# Substitutions in a minibinder against Bdellovibrio ClpP

The target is the proteolytic subunit of the ATP-dependent Clp protease (ClpP) from Bdellovibrio bacteriovorus. The site is a mostly helical surface, with a hydrophobic patch bordered by polar and charged residues.

Target sequence: MTPQSQPQETAVALIPYVIEQTSKGERSYDIYSRLLKDRIIILGTAVTDEVANSIIAQMLFLEVDNPEKPIHLYINSPGGSVSAGLAIYDFMQFVKCDVATYCMGMAASMGSLLLTAGTKGMRYSLPNTRIMIHQPLLSGGGLSGQVTDIEIHAKELVKTKEKLTRIYETHTGRDYDTLRAAMERDNFMDPYQAKEFGLLDHVVESRKAKKG

Starting design, a 93-residue minibinder: SEISIIDRIFEKFNFTEERFKNIDVETLFMFFLLVKRVKATGEFNSENDIKFLRTLLKIAEDFMRDKKDSLSKKQKDRLKEIIKEAKEMLKEN

A model of the two together, with the target as the first chain:
Amino acid sequence: MTPQSQPQETAVALIPYVIEQTSKGERSYDIYSRLLKDRIIILGTAVTDEVANSIIAQMLFLEVDNPEKPIHLYINSPGGSVSAGLAIYDFMQFVKCDVATYCMGMAASMGSLLLTAGTKGMRYSLPNTRIMIHQPLLSGGGLSGQVTDIEIHAKELVKTKEKLTRIYETHTGRDYDTLRAAMERDNFMDPYQAKEFGLLDHVVESRKAKKG
Amino acid sequence: SEISIIDRIFEKFNFTEERFKNIDVETLFMFFLLVKRVKATGEFNSENDIKFLRTLLKIAEDFMRDKKDSLSKKQKDRLKEIIKEAKEMLKEN
Repeated sequence: MTPQSQPQETAVALIPYVIEQTSKGERSYDIYSRLLKDRIIILGTAVTDEVANSIIAQMLFLEVDNPEKPIHLYINSPGGSVSAGLAIYDFMQFVKCDVATYCMGMAASMGSLLLTAGTKGMRYSLPNTRIMIHQPLLSGGGLSGQVTDIEIHAKELVKTKEKLTRIYETHTGRDYDTLRAAMERDNFMDPYQAKEFGLLDHVVESRKAKKG
Repeated sequence: SEISIIDRIFEKFNFTEERFKNIDVETLFMFFLLVKRVKATGEFNSENDIKFLRTLLKIAEDFMRDKKDSLSKKQKDRLKEIIKEAKEMLKEN
């Protein structure tokens, strides 16, 4: 269900439409396209190559549209493909726009890397989220084959671990050995712990729970 | 076949060749890298995808024709890569 702030709702199977009345006539948007017009990009799934392509395309078009306005990347993600996540990461560092990041629900694994990769001072979380860091792992099975082949793949995994640890080091300011130890196992943090660790800058208070 | 990500975004943003005329070489190259990613995932499949690639190629050629003396070596190398690879990709049709 779309928010009540929308003037009209057009029911479409899985994606609601918003219809705006403008001085030039009626305009119809799916909700994600309408959010993108406001420079909001949603990463609400596991990180895959197809998701990365969509996010990168949206960031590129927002930069062309206005390189001086921030991009707002909202994250609710368990992580996923390291190579896909690094593609998003590289592009976040490339664009001229500031990239504000917002954790809602969860930012785990590559999701937390993208959260912390936001523009310093513009990395946010809602108060009831979970943030998780860990070293990369093999999914789907172990290594097999001749000893030389196993060694090649294991070395590449170790290189990936070092690369990811260096990225967290860059964006958190924590030293490498502290990060390596913190990432040895799944390390779940609430947003206040994540802020203290350096993964994000602000925890957004509830507008209803006004405490001085 | 899958719906192109580029096609969906282009229609919603009403992007045209005119919007890309002020693009710098570095951003042009990143759009080209996006096209390569979209092709690798099997998402490069519509007439609008091909039109977009032709637009990137034209812009790269315009840079080399009109602004060559003001470009750095790195920028020239990137433009040459775009031109070569885009032409190869277009011949596959």

The binder meets the site through its first three helices and nearby loops. All structures and binding effects here, however plausible, are computed predictions and have not been measured.

## M30K+F31A

With M30K+F31A, both in helix 3, the binder is predicted to bind far more weakly than the starting design, which remains the running best. Binder M30 lies against target L60, F91 and F94. Lysine leaves L60 and F91, forming a salt bridge with target E63 and a hydrogen bond to the F94 backbone. Binder F31 covers target L60, F61 and V64, whereas alanine reaches only L60. The new polar bonds apparently cannot repay the lost hydrophobic packing.

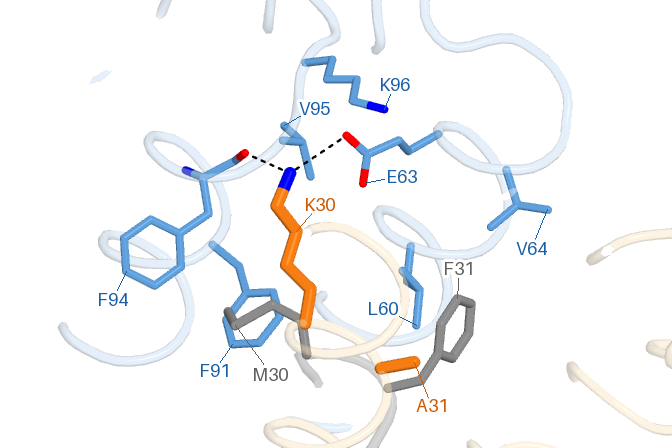
M30K+F31A near target L60, E63, V64, F91 and F94, with old side chains gray, new ones orange and target residues blue. In every panel, a dashed line is a polar contact in that particular model; the description keeps to bonds found in a majority of the models.

## F13L+L34F

F13L in helix 1 with L34F in helix 3 ranks worse than the starting design. Binder L13 keeps target L36 and F61 but no longer reaches L62. The larger F34 adds target F91, while binder M30 loses that same contact, so the ring may displace existing packing.

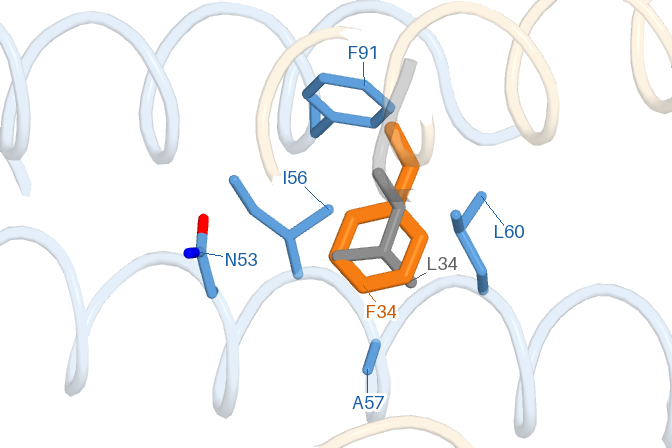
L34F among target N53, I56, A57, L60 and F91.

## K12S+D24E

K12S+D24E is predicted to be neutral and is not carried forward. In helix 1, binder S12 hydrogen bonds to target S33, against which the lysine rested. In the loop before helix 3, glutamate preserves the aspartate's salt bridge to target K96. Each position keeps its partner, which may explain the similar result.

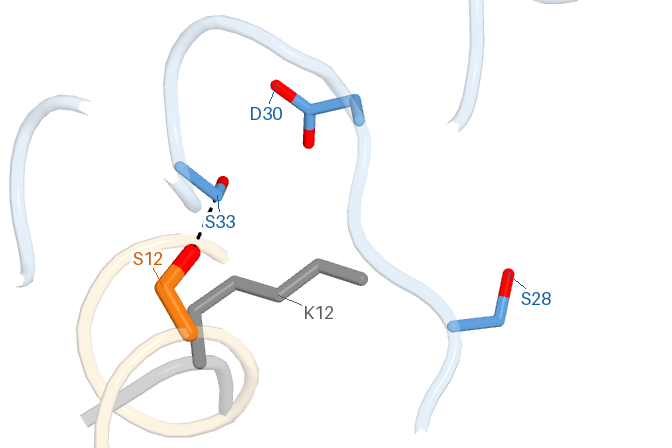
K12S beside target S28, D30 and S33.

## R37G+V38N

Predicted affinity falls sharply with R37G+V38N in helix 3. In the starting design, binder R37 forms a salt bridge with target D49 and hydrogen bonds to the D49 backbone and to N53, while binder V38 rests against N53. Glycine has no side chain to make such bonds and tends to destabilize helices. The variant cannot be placed reliably on the target, so its own contacts are unknown.

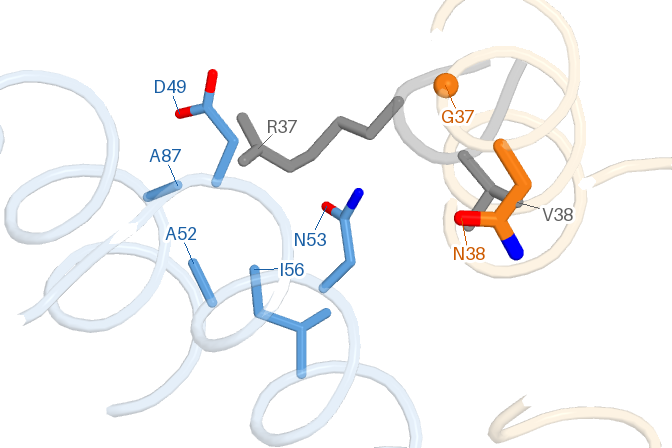
R37G+V38N with target D49, A52, N53, I56 and A87.

## E26M+R37Q

E26M+R37Q, also in helix 3, ranks far worse than the starting design. No dependable bound arrangement emerges. Glutamine can hydrogen bond, but it is shorter than arginine and lacks the charge to pair with target D49. Binder E26, which lies against target F94, changes too, so either substitution could be responsible.

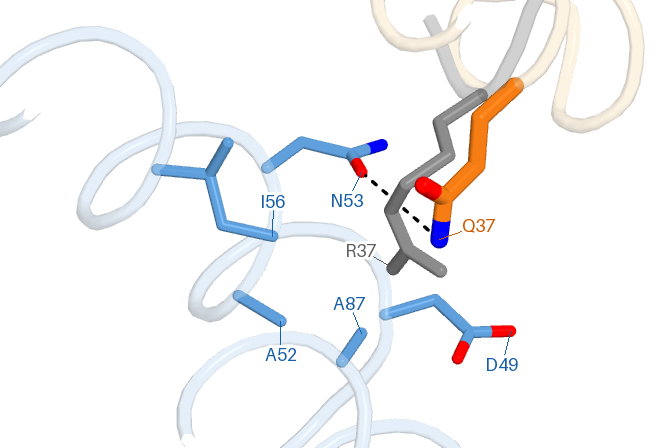
R37Q near target D49, N53 and I56.

## F15L+F31Y

The modelled interaction gets weaker with F15L+F31Y. Binder F15, in the loop after helix 1, touches target F61 and V64, while leucine there makes no lasting contact. In helix 3, Y31 keeps target L60 and V64 and hydrogen bonds to the backbone of L60 and F61, but loses the packing against F61. Reduced cover of that target ring is a plausible cost.

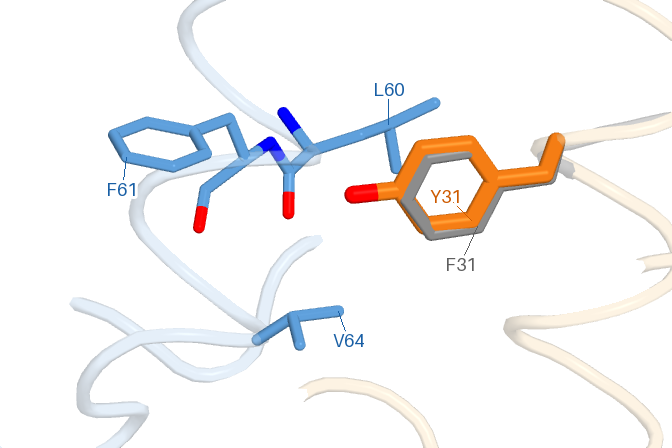
F31Y against target L60, F61 and V64.

## E26L+T41H

E26L+T41H, at opposite ends of helix 3, is predicted to be strongly deleterious. Binder T41 sits against target D49 and E50 and hydrogen bonds to N53, in a space that may be too small for histidine. E26L also removes a charge next to target F94. The variant's placement is uncertain, and the two effects cannot be separated.

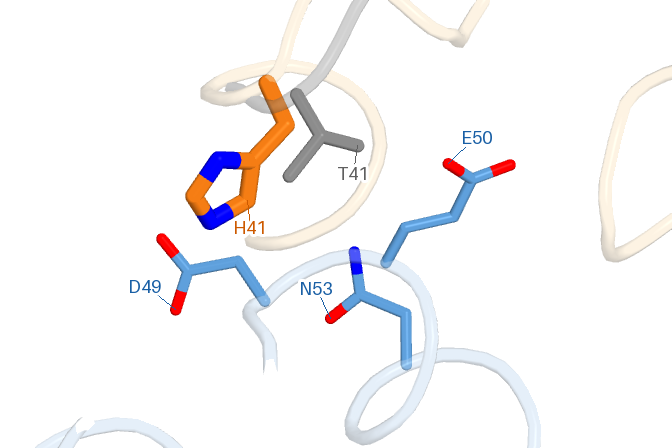
T41H beside target D49, E50 and N53.

## F10M+D24W

The F10M+D24W variant is predicted to bind much more weakly than the starting design. Methionine replaces a helix 1 ring that touches target F61, and tryptophan puts a bulky, uncharged group where the binder's loop pairs with target K96. Without a trustworthy model of this complex, contacts cannot explain the drop.

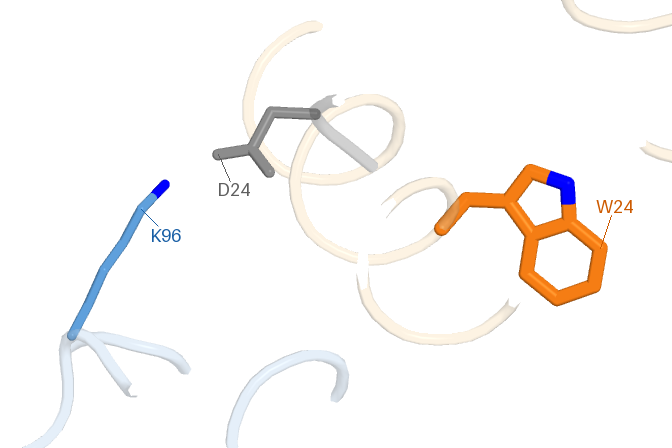
D24W near target K96, with the variant laid onto the earlier design's pose.

## F15H+R37K

Predicted affinity falls steeply with F15H+R37K, leaving the starting design as the running best. The binding geometry is unresolved. Lysine keeps the charge at binder position 37 but lacks arginine's broad, branched tip, which may be needed to engage target D49 and N53 together. Histidine at loop position 15 is also a more polar partner for target F61 and V64.

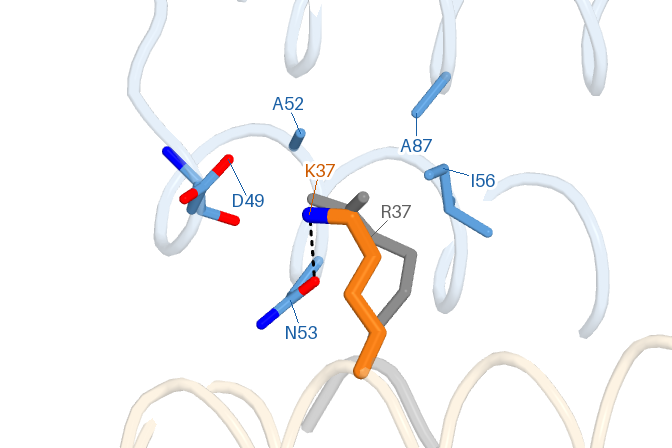
R37K with target D49, N53 and A87.

## K12I+L33V

K12I+L33V is predicted to bind more tightly and becomes the running best. In helix 1, I12 keeps the contact with target S33 and adds K37. In helix 3, V33 meets target F91, where leucine had no consistent partner. Binder R8 also gains a salt bridge to target D30 and a hydrogen bond to S33, while binder F13 trades target F61 for D65. Either substitution could help by extending the packed surface.

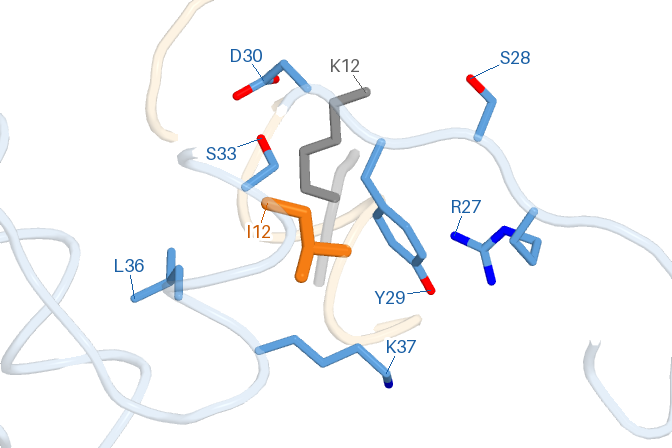
K12I near target D30, S33, L36 and K37.

## F13L+L34F with I12 and V33 present

On the new running best, F13L+L34F again ranks worse and is dropped. Binder L13 gains target F61 and loses D65, while F34 reaches nothing beyond what leucine did. Binder R8 loses its bonds to target D30 and S33, and binder M30 leaves target L60. M30 gives up a contact in both backgrounds, suggesting that a ring at position 34 crowds it.

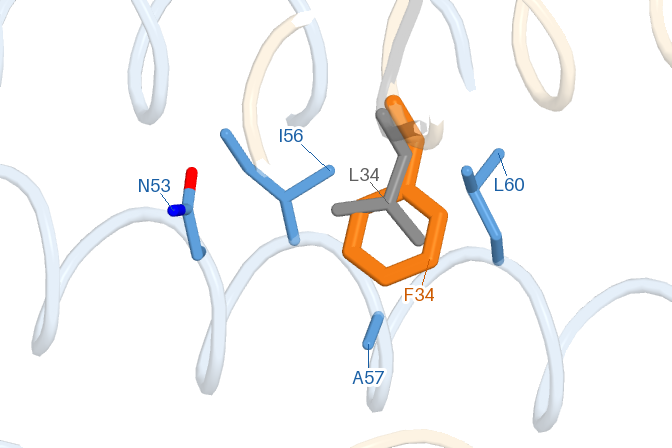
L34F against target N53, I56, A57 and L60.

## I9L+D24Q

Predicted affinity rises with I9L+D24Q, and both substitutions join the running best. In helix 1, L9 touches target A57, Q58 and F61, as isoleucine did, though its different branching may suit the helix better. Nearby, binder I12 gains target L36 and F13 regains target F61, which binder F52 leaves. Loop residue Q24 only grazes target K96, so the former salt bridge appears dispensable.

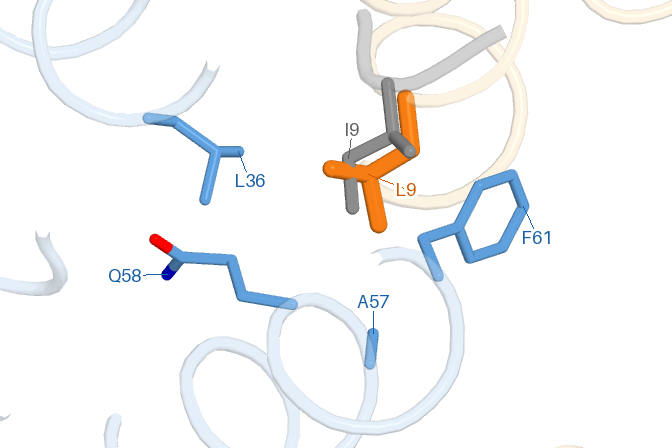
I9L among target L36, A57, Q58 and F61.

## R19Q+F31L

R19Q+F31L makes the modelled interaction far weaker. Binder R19, in helix 2, holds target D65 through a salt bridge and a hydrogen bond to its backbone, whereas glutamine finds no stable partner. Binder L31 retains target L60 but loses F61 and V64, just as alanine did. Hydrophobicity alone may not be enough at position 31, although the lost arginine could account for much of the effect.

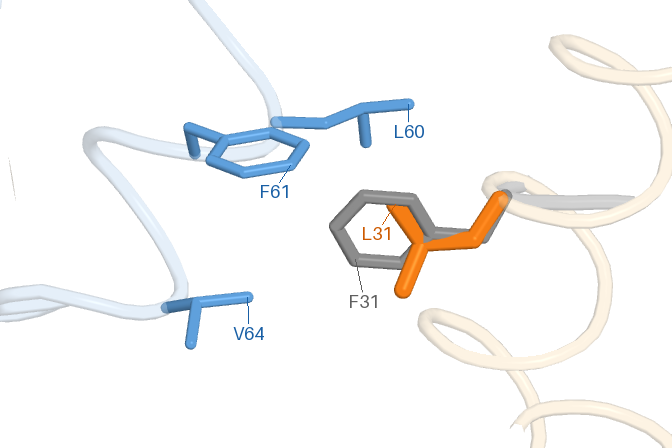
F31L beside target L60, F61 and V64.

## I23T+R37Q

I23T+R37Q ranks far worse than the running best. Binder I23, in a loop, only brushes target V64, while R37 bonds to target D49 and N53, making the arginine's loss the likelier cause. As with the earlier replacements of R37, the binder has no reliable position on the target.

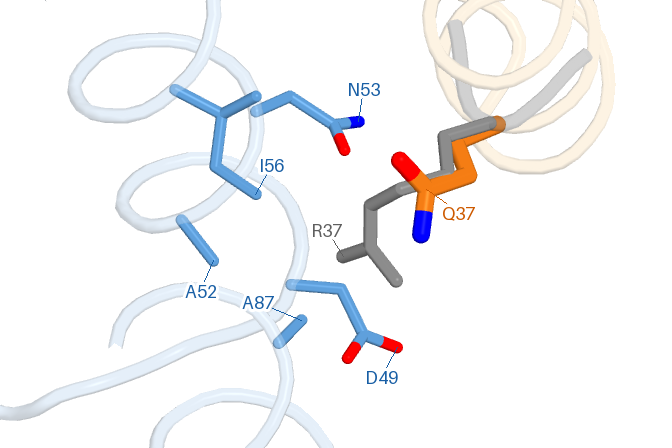
R37Q near target D49, A52 and N53.

## R8Q+M30K

R8Q+M30K is predicted to be strongly deleterious. In helix 1, Q8 loses the arginine's bonds to target D30 and S33. Binder K30 again pairs with target E63 and leaves F91, though this time it retains L60 as well as F94. Both variants containing M30K fare badly, consistent with a preference for an uncharged side chain beside these target rings.

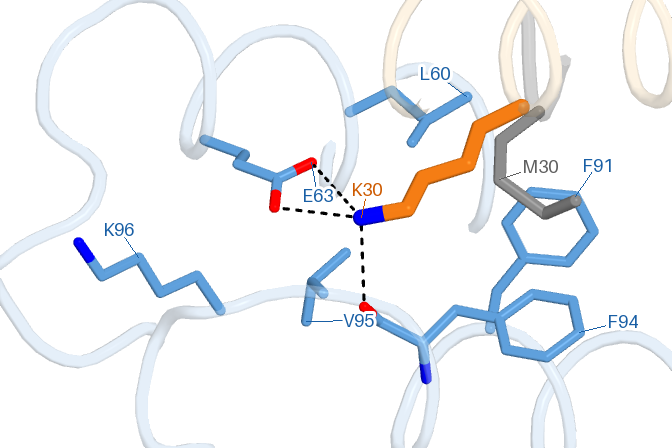
M30K with target L60, E63, F91 and F94.

## L9F+V33L

With L9F+V33L, the binder is predicted to bind far more weakly than the running best. F9 keeps leucine's partners and adds target L36, but binder I12 loses target K37, perhaps because the ring shifts helix 1. Restoring leucine at binder position 33 leaves only a glancing contact with target F91. These modest contact changes do not fully explain so large a drop.

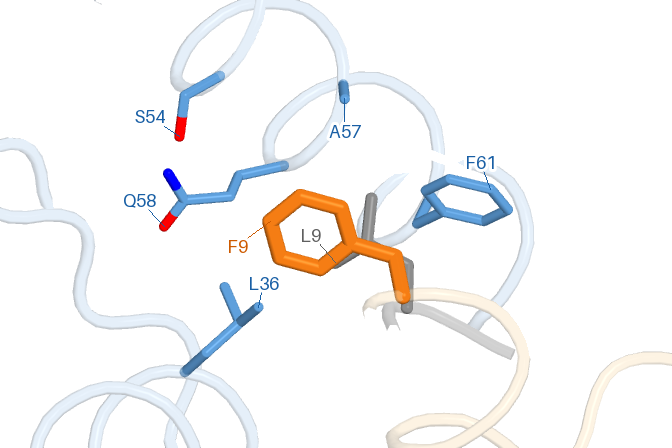
L9F among target L36, S54, A57, Q58 and F61.

## F10L+V38L

F10L+V38L is predicted to be beneficial and is carried forward. Binder L10 in helix 1 still rests on target F61, and L38 in helix 3 still lies against target N53, while binder I12 loses target L36. The contacts do not explain the gain. Leucine favors helices more than valine does, which may contribute.

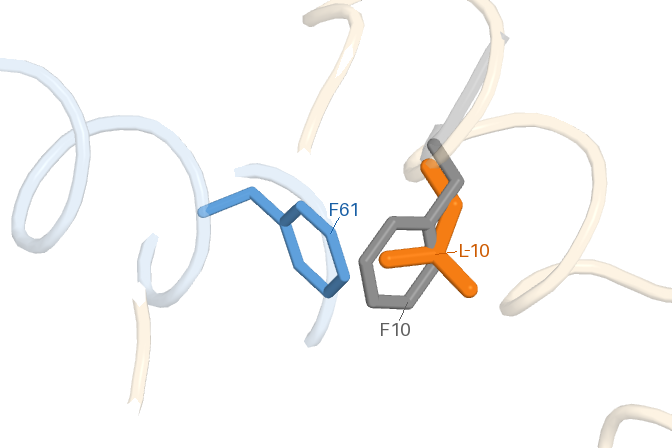
F10L beside target F61.

## The final design and what the predictions favor

The overall best carries I9L+F10L+K12I+D24Q+L33V+V38L. It ranks far better than the starting design, and its interface is predicted with confidence. The substitutions arrive in pairs, so none can be credited alone.

Final sequence: SEISIIDRLLEIFNFTEERFKNIQVETLFMFFVLVKRLKATGEFNSENDIKFLRTLLKIAEDFMRDKKDSLSKKQKDRLKEIIKEAKEMLKEN

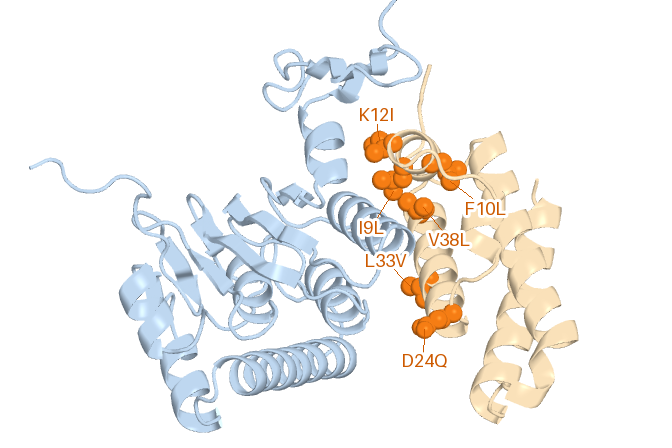
The final complex, with the target pale blue, the binder pale orange and side chains that differ from the start as orange spheres.

The predictions favor close hydrophobic cover of the patch around target A57, L60, F61 and V64. The binder supplies it with phenylalanines at 13, 15, 20 and 31 and leucines at 9, 10 and 34. Binder M30 and V33 extend this cover to target F91, with M30 also reaching F94, while binder I12 lies against target S33 and K37.

Around the patch, the predictions favor specific polar partners. Binder R37 engages target D49 and N53, and every variant replacing it ranks far worse. Binder T41 and E43 also hydrogen bond to N53, with L38 alongside. Binder R8 pairs with target D30, and binder R19 bonds to the backbone of target V64 and D65. Binder position 24 does not appear to need a charge.

The paired results argue against replacing binder R37, even with lysine, putting lysine at 30, or exchanging the phenylalanines at 13, 15 and 31. Rings at 9, 24, 34 or 41 and hydrophobic replacements for E26 also occur only in variants predicted to bind more weakly. Avoid giving up hydrophobic packing for a new salt bridge or hydrogen bond at the central patch.